# Designing a nanobody against ribosomal protein bL17

Our target is large ribosomal subunit protein bL17 from Pseudomonadota: MTHGVSHRHFGRDTTARKALLRGLAMNIIEHGTIKTTLPKAKDLRRVIEPLITKARVDTVANRRDVAKDITNPVLLKKLFEEVAPRFVGVNGGYTRVMKAGFRQGDAADMAVIQLTRLPE

Our starting nanobody, numbered sequentially rather than by an antibody scheme, is: EVQLVESGGGLVQAGGSLRLFCAASGFTVSDSTMAWLRQAPGKRREWVALITSSGTTRYAKSVKDRFTISRDNAKNTVSLQMNSLKPEDTAIYFCAKNDESDPNYAWSWGQGTQVTVSS

Every structure and binding effect here is computed, not measured.

1. We begin with tyrosine in place of the binder's Thr52 and lysine in place of its Arg58, both in CDR2. It seems from the prediction that this mutant binds more strongly than the starting design. Thr52 only rested against target Asp58, whereas tyrosine also reaches the target's Val57 and hydrogen-bonds to its Arg56 backbone. Lys58 keeps the salt bridge to target Asp58, trading one with target Glu81 for a hydrogen bond to the neighbouring Phe80 backbone. Either change could be responsible, and both enter the running best.

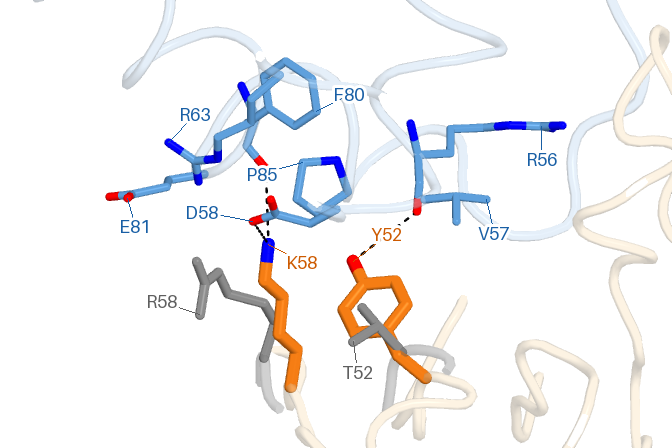
Tyr52 and Lys58 by target Arg56, Val57 and Asp58, with old side chains gray, new ones orange and target residues blue. These views use one predicted model apiece and draw its polar contacts as dashes; only those that persist from model to model count as bonds in the text.

2. Following changes to valine in place of Thr33, isoleucine in place of Leu50 and aspartate in place of Glu100, one in each CDR, predicted binding is reduced. Thr33 grazed target Val57, Glu100 lay against it, and Leu50 met target Val88. These contacts may be sensitive to shape, but the mutant has no reliable structure to check.

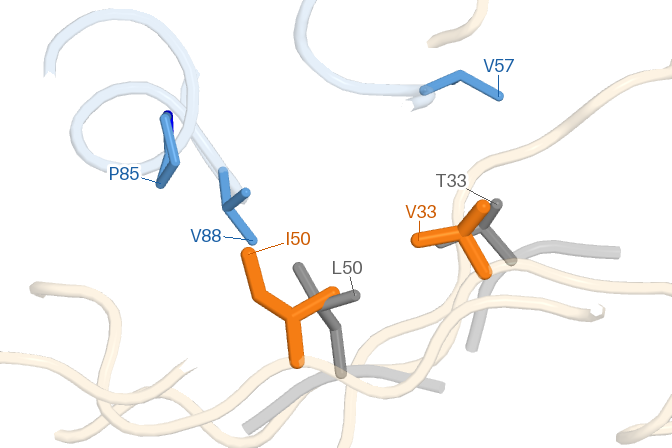
Ile50 and Val33 with target Val57, Pro85 and Val88.

3. With isoleucine in place of Glu100 and aspartate in place of Asn104, both in CDR3, modelled binding suffers badly. Asn104 only brushed target Thr53 and Arg56. Perhaps Glu100's flexible stem fits target Val57 better than a branched side chain, though the pair cannot be separated and the new arrangement is uncertain.

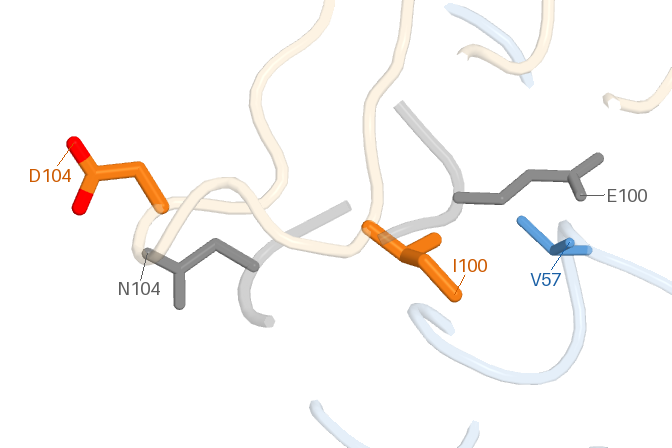
Ile100 and Asp104 with target Val57.

4. Introduced into the running best's CDR3, valine in place of Asn98 and histidine in place of Tyr105 produce a large predicted loss in binding. Tyr105 covered target Thr53, Lys54 and Val57 and hydrogen-bonded to target Arg56 and Asn62, while Asn98 made only glancing contact. A smaller ring or the missing amide could matter, but no dependable complex emerges.

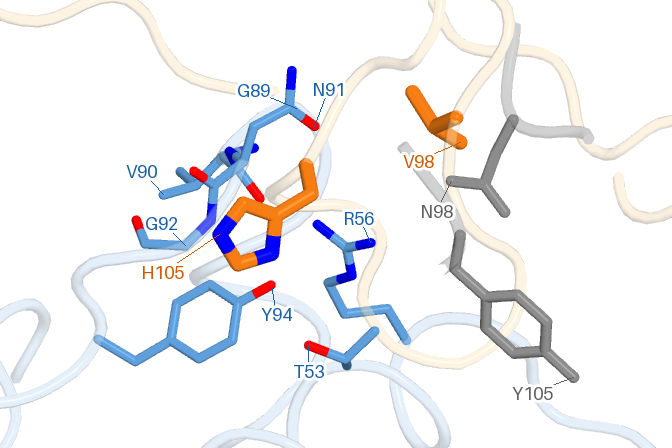
His105 and Val98, overlaid on the earlier pose, with target Thr53, Arg56 and Asn91.

5. For the mutant with threonine in place of Trp107, in CDR3, computed affinity declines steeply. Tryptophan lay against target Arg56, Val88 and Gly89, its backbone hydrogen-bonding to target Asn91. The mutant cannot be placed reliably, but this single change suggests that threonine is too small to cover that patch.

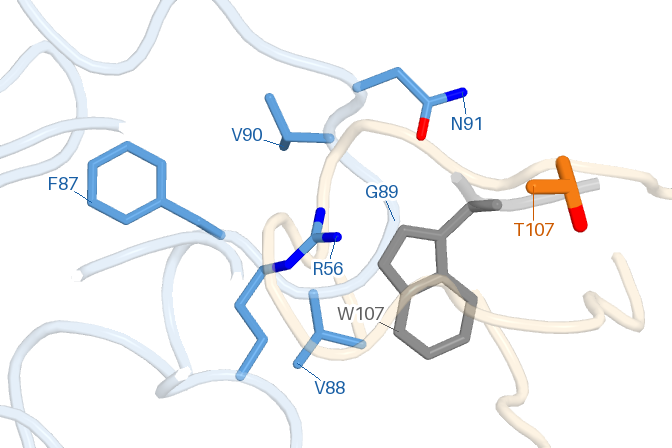
Thr107, overlaid on the earlier pose, with target Arg56, Val88 and Gly89.

6. It seems that the mutant with tyrosine in place of Trp107 binds less strongly than the running best, as modelled. Its position on the target is unresolved. An aromatic ring alone is apparently insufficient, and the patch around target Val88 may need tryptophan's broader face.

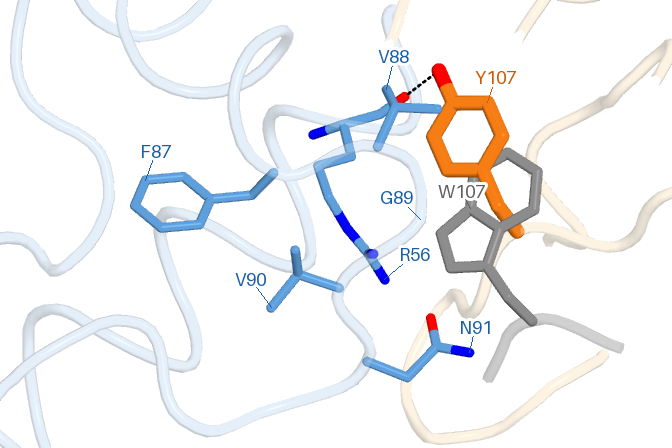
Tyr107 with target Arg56, Val88 and Gly89.

7. Next come isoleucine in place of Val29 in CDR1, and histidine in place of Tyr52 and lysine in place of Thr56 in CDR2. Following these changes, predicted binding is enhanced. Thr56 had no lasting contact, but lysine forms a salt bridge with target Asp58, plausibly outweighing repulsion from target Arg63. His52 shifts its hydrogen bond from the target's Arg56 backbone to that of Asp58, and binder Pro103 now meets target Thr53. Position 29 remains out of contact. All three changes carry forward.

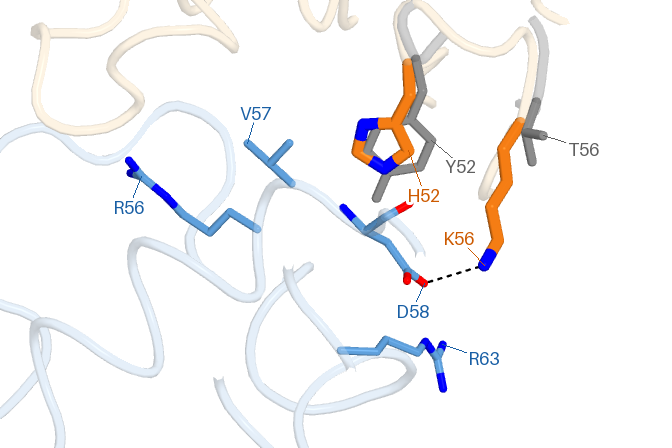
His52 and Lys56 with target Val57, Asp58 and Arg63.

8. As for phenylalanine in place of His52 and arginine in place of Lys58, computed binding suffers greatly. Phenylalanine covers target Arg56 through Asp58, but its ring cannot make histidine's hydrogen bond. Arginine keeps the bridge to target Asp58 yet loses the bond to target Phe80, and binder Lys56 no longer nestles against target Asp58. The lost hydrogen bonds may explain the drop.

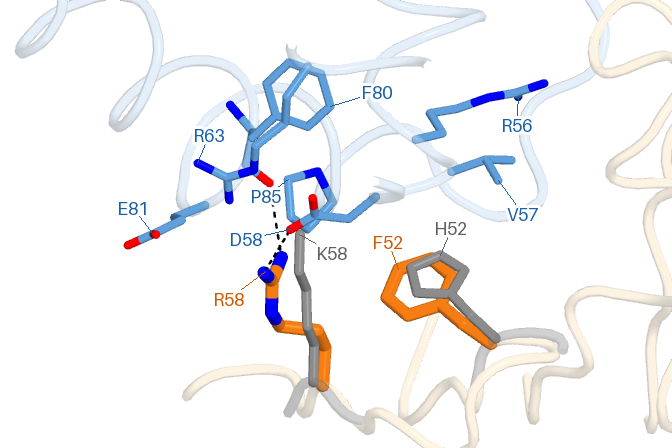
Arg58 and Phe52 with target Asp58, Phe80 and Glu81.

9. Introduced into CDR3, asparagine in place of Asp102 and asparagine in place of Tyr105 produce a predicted gain in binding. Neither position holds a steady contact before or after, Tyr105 having already lost its earlier ones in the running best. Binder Asn98, however, gains a hydrogen bond to target Arg56, so the effect may be indirect, through the loop's shape. We keep both changes.

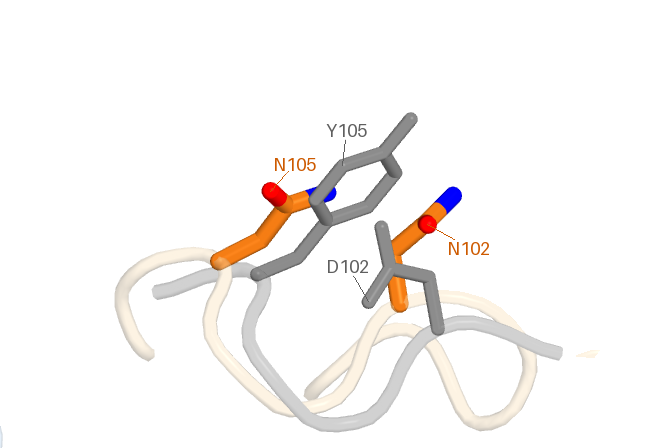
Asn102 and Asn105, with no target residue near enough to draw.

10. For the mutant with glutamine in place of His52, arginine in place of Lys58 and phenylalanine in place of Trp107, expected affinity declines. Phenylalanine retains tryptophan's partners. However, positions 52 and 58 lose their hydrogen bonds to the target backbone, and binder Asn98 loses its bond to target Arg56. Any of these losses could contribute.

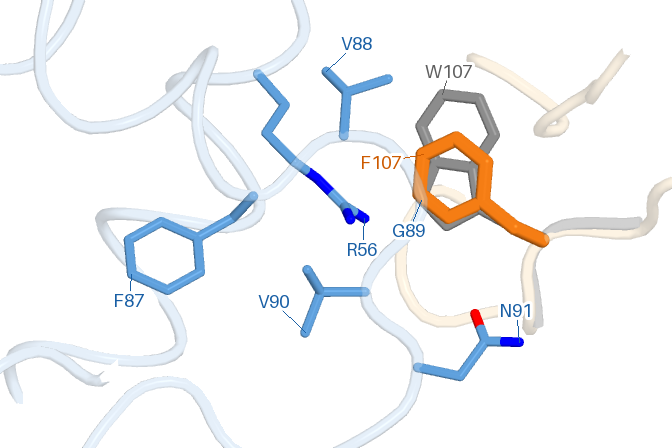
Phe107 with target Arg56, Val88 and Gly89.

11. It seems that proline in place of Thr33, in CDR1, leaves predicted binding far weaker than in the running best. Threonine's faint contact with target Val57 does not explain this, and no trustworthy complex is found. Proline may distort the backbone.

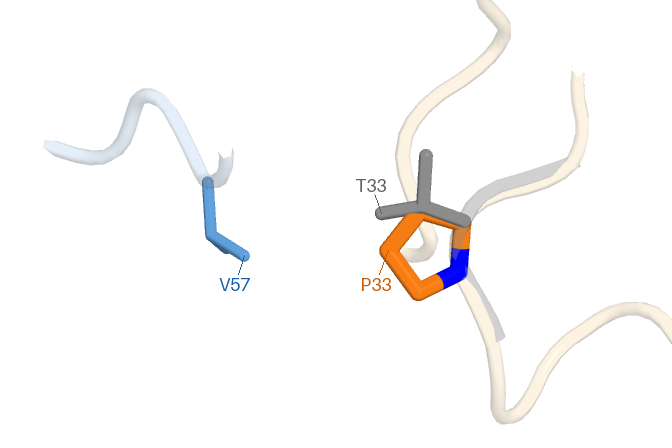
Pro33, overlaid on the earlier pose, with target Val57.

12. Following a change to phenylalanine in place of Lys58, modelled binding is sharply reduced. Lysine offered a salt bridge to target Asp58 and a hydrogen bond to the target's Phe80 backbone. The new geometry is uncertain, but a nonpolar ring can supply neither, which probably accounts for the loss.

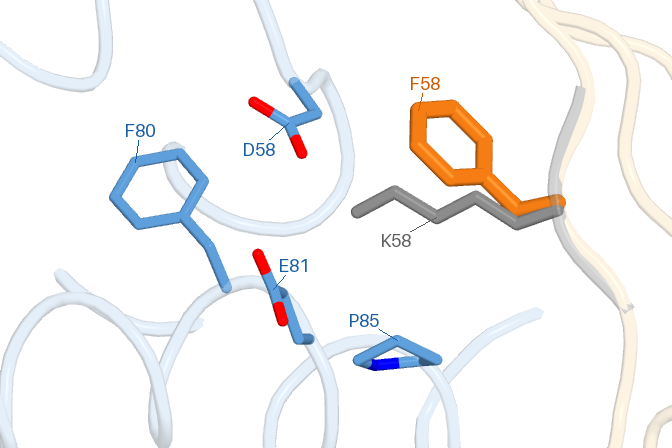
Phe58, overlaid on the earlier pose, with target Asp58, Phe80 and Glu81.

13. With asparagine in place of His52, serine in place of Lys56 and arginine in place of Lys58, predicted binding suffers heavily. Asn52 preserves the bond to the target's Asp58 backbone, but short, neutral serine forfeits Lys56's salt bridge. The hydrogen bonds from binder position 58 to target Phe80 and from binder Asn98 to target Arg56 also vanish, so the cost may be shared.

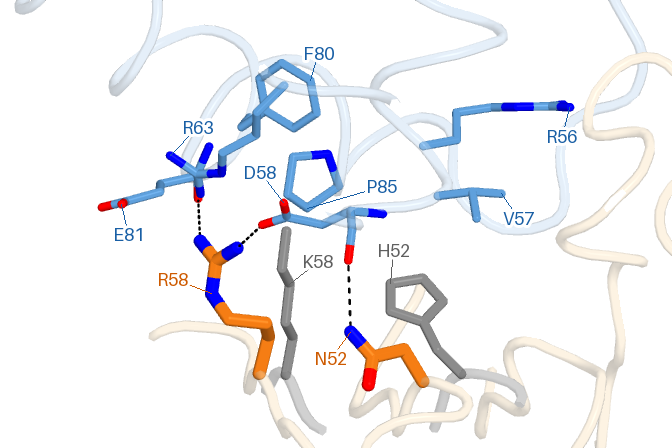
Arg58 and Asn52 with target Asp58, Phe80 and Glu81.

14. Introduced together, tryptophan in place of His52, aspartate in place of Asn98 and tyrosine in place of Pro103 produce a large computed loss in binding. His52 engaged target Val57 and Asp58, while Asn98's side chain and Pro103's backbone bonded to target Arg56. With three contact sites altered and no credible structure, we cannot assign the cause.

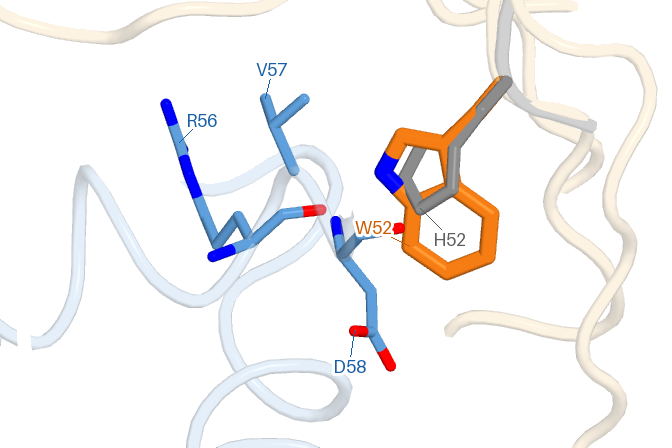
Trp52, overlaid on the earlier pose, with target Arg56, Val57 and Asp58.

15. For the mutant with threonine in place of Asn98, predicted affinity declines sharply. The complex is unresolved, but shorter, branched threonine probably cannot reproduce the amide's hydrogen bond to target Arg56.

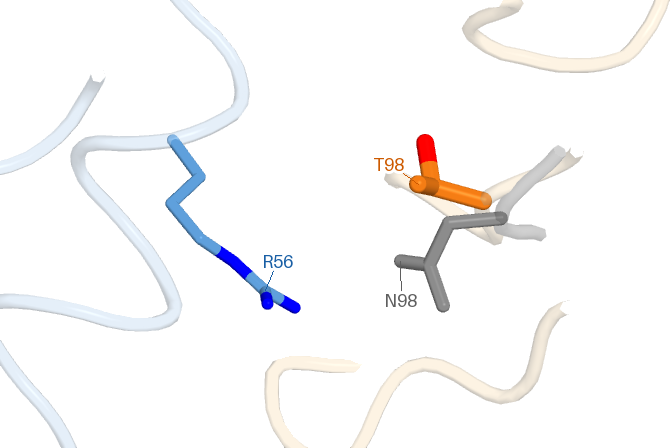
Thr98, overlaid on the earlier pose, with target Arg56.

16. Now take arginine in place of Ala35, arginine in place of Leu50 and lysine in place of Glu100, one per CDR. It seems from the modelling that this mutant binds far less strongly than the running best. Ala35 and Leu50 skimmed target Val88, and Glu100 leaned on target Val57. Long, positive side chains may suit these nonpolar spots poorly, though no firm structure confirms it.

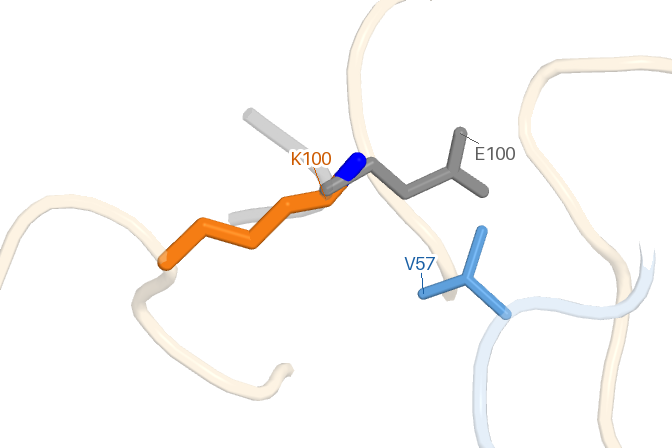
Lys100, overlaid on the earlier pose, with target Val57.

17. Following changes to threonine in place of Asn98 and phenylalanine in place of Trp107, expected binding is greatly reduced. Both original residues engaged target Arg56, and the mutant finds no convincing placement. Thr98 was very costly alone, so we learn little about phenylalanine.

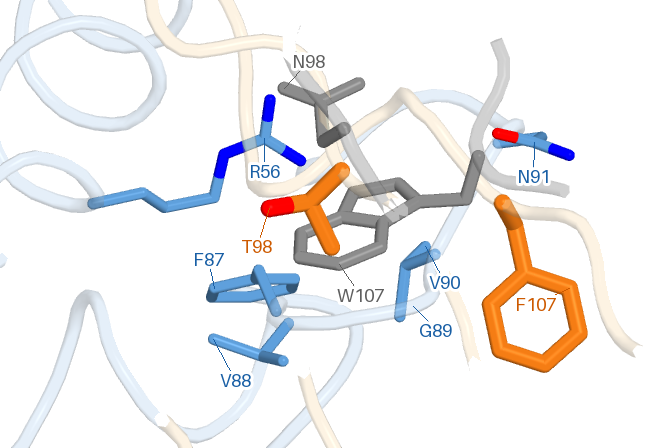
Phe107 and Thr98, overlaid on the earlier pose, with target Arg56 and Val88.

18. As for tryptophan in place of His52, predicted binding improves. Histidine touched target Val57 and bonded to the Asp58 backbone beside it. Tryptophan spans the target's Arg56, Val57 and Asp58 and bonds to its Arg56 backbone, suggesting that a broad ring with a hydrogen-bond donor fits here. Binder Leu50 settles against target Val88, while binder Lys58 gives up its salt bridge and lies against target Glu81 and Pro85. We keep Trp52, and infer that mutant 14's loss involved its other changes.

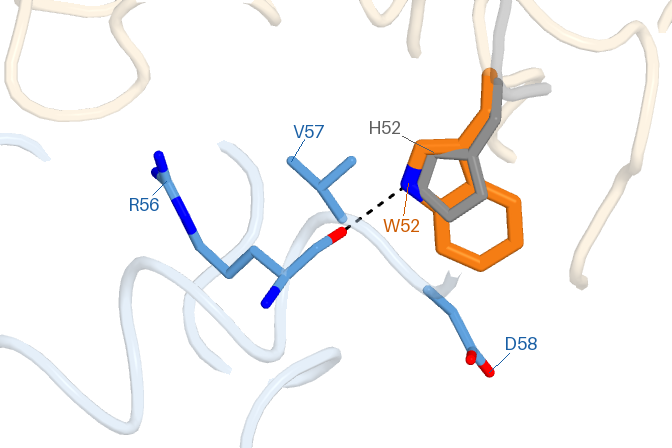
Trp52 with target Arg56, Val57 and Asp58.

19. Introduced into the running best, asparagine in place of Lys56, tyrosine in place of Lys58 and leucine in place of Trp107 produce a large predicted loss in binding. They remove the charge paired with target Asp58, the amine bonded to the target's Glu81 backbone and the ring over target Val88. Each could matter, and the new contacts cannot be established.

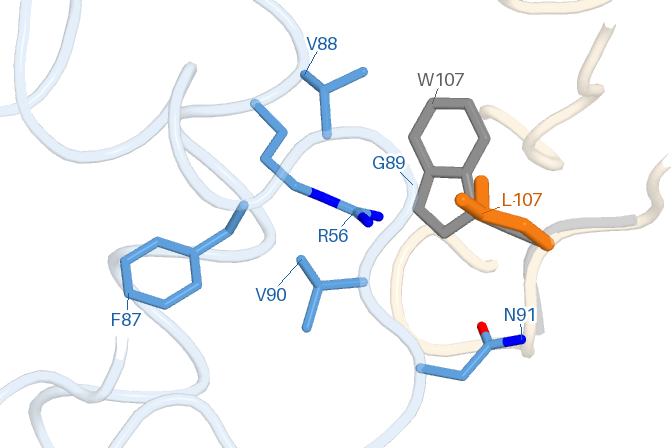
Leu107, overlaid on the earlier pose, with target Arg56, Val88 and Gly89.

The overall best is mutant 18, carrying Ile29, Trp52, Lys56, Lys58, Asn102 and Asn105. It is predicted to bind far better than the start, with a confidently modelled interface. Its sequence is: EVQLVESGGGLVQAGGSLRLFCAASGFTISDSTMAWLRQAPGKRREWVALIWSSGKTKYAKSVKDRFTISRDNAKNTVSLQMNSLKPEDTAIYFCAKNDESNPNNAWSWGQGTQVTVSS

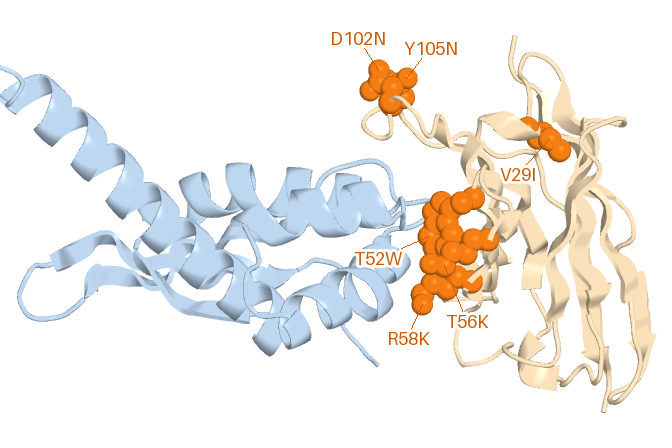
The whole final complex, with the target pale blue, the binder pale orange and side chains that differ from the start as orange spheres.

So what does this target want? Around its Arg56 to Asp58 stretch, the predictions favor a large ring that can donate a hydrogen bond at binder position 52, lysine at 56 for a salt bridge, and asparagine at 98. Binder Glu100 and Pro103 add contact with target Val57 and Thr53. At binder position 58 the predictions favor lysine, which bonds to the target backbone. Arginine there always fares worse, though it is never tested alone.

Around target Val88 and Gly89, they favor tryptophan at binder position 107, supported by binder Leu37, Trp47 and Leu50. The binder's framework Arg44 and Arg45 also meet target Arg117, but remain untested.

The predictions argue against a smaller side chain at binder position 107, threonine at 98, phenylalanine at 58 and proline at 33, and, more tentatively, against crowding positive charge around the target's Val57 and Val88.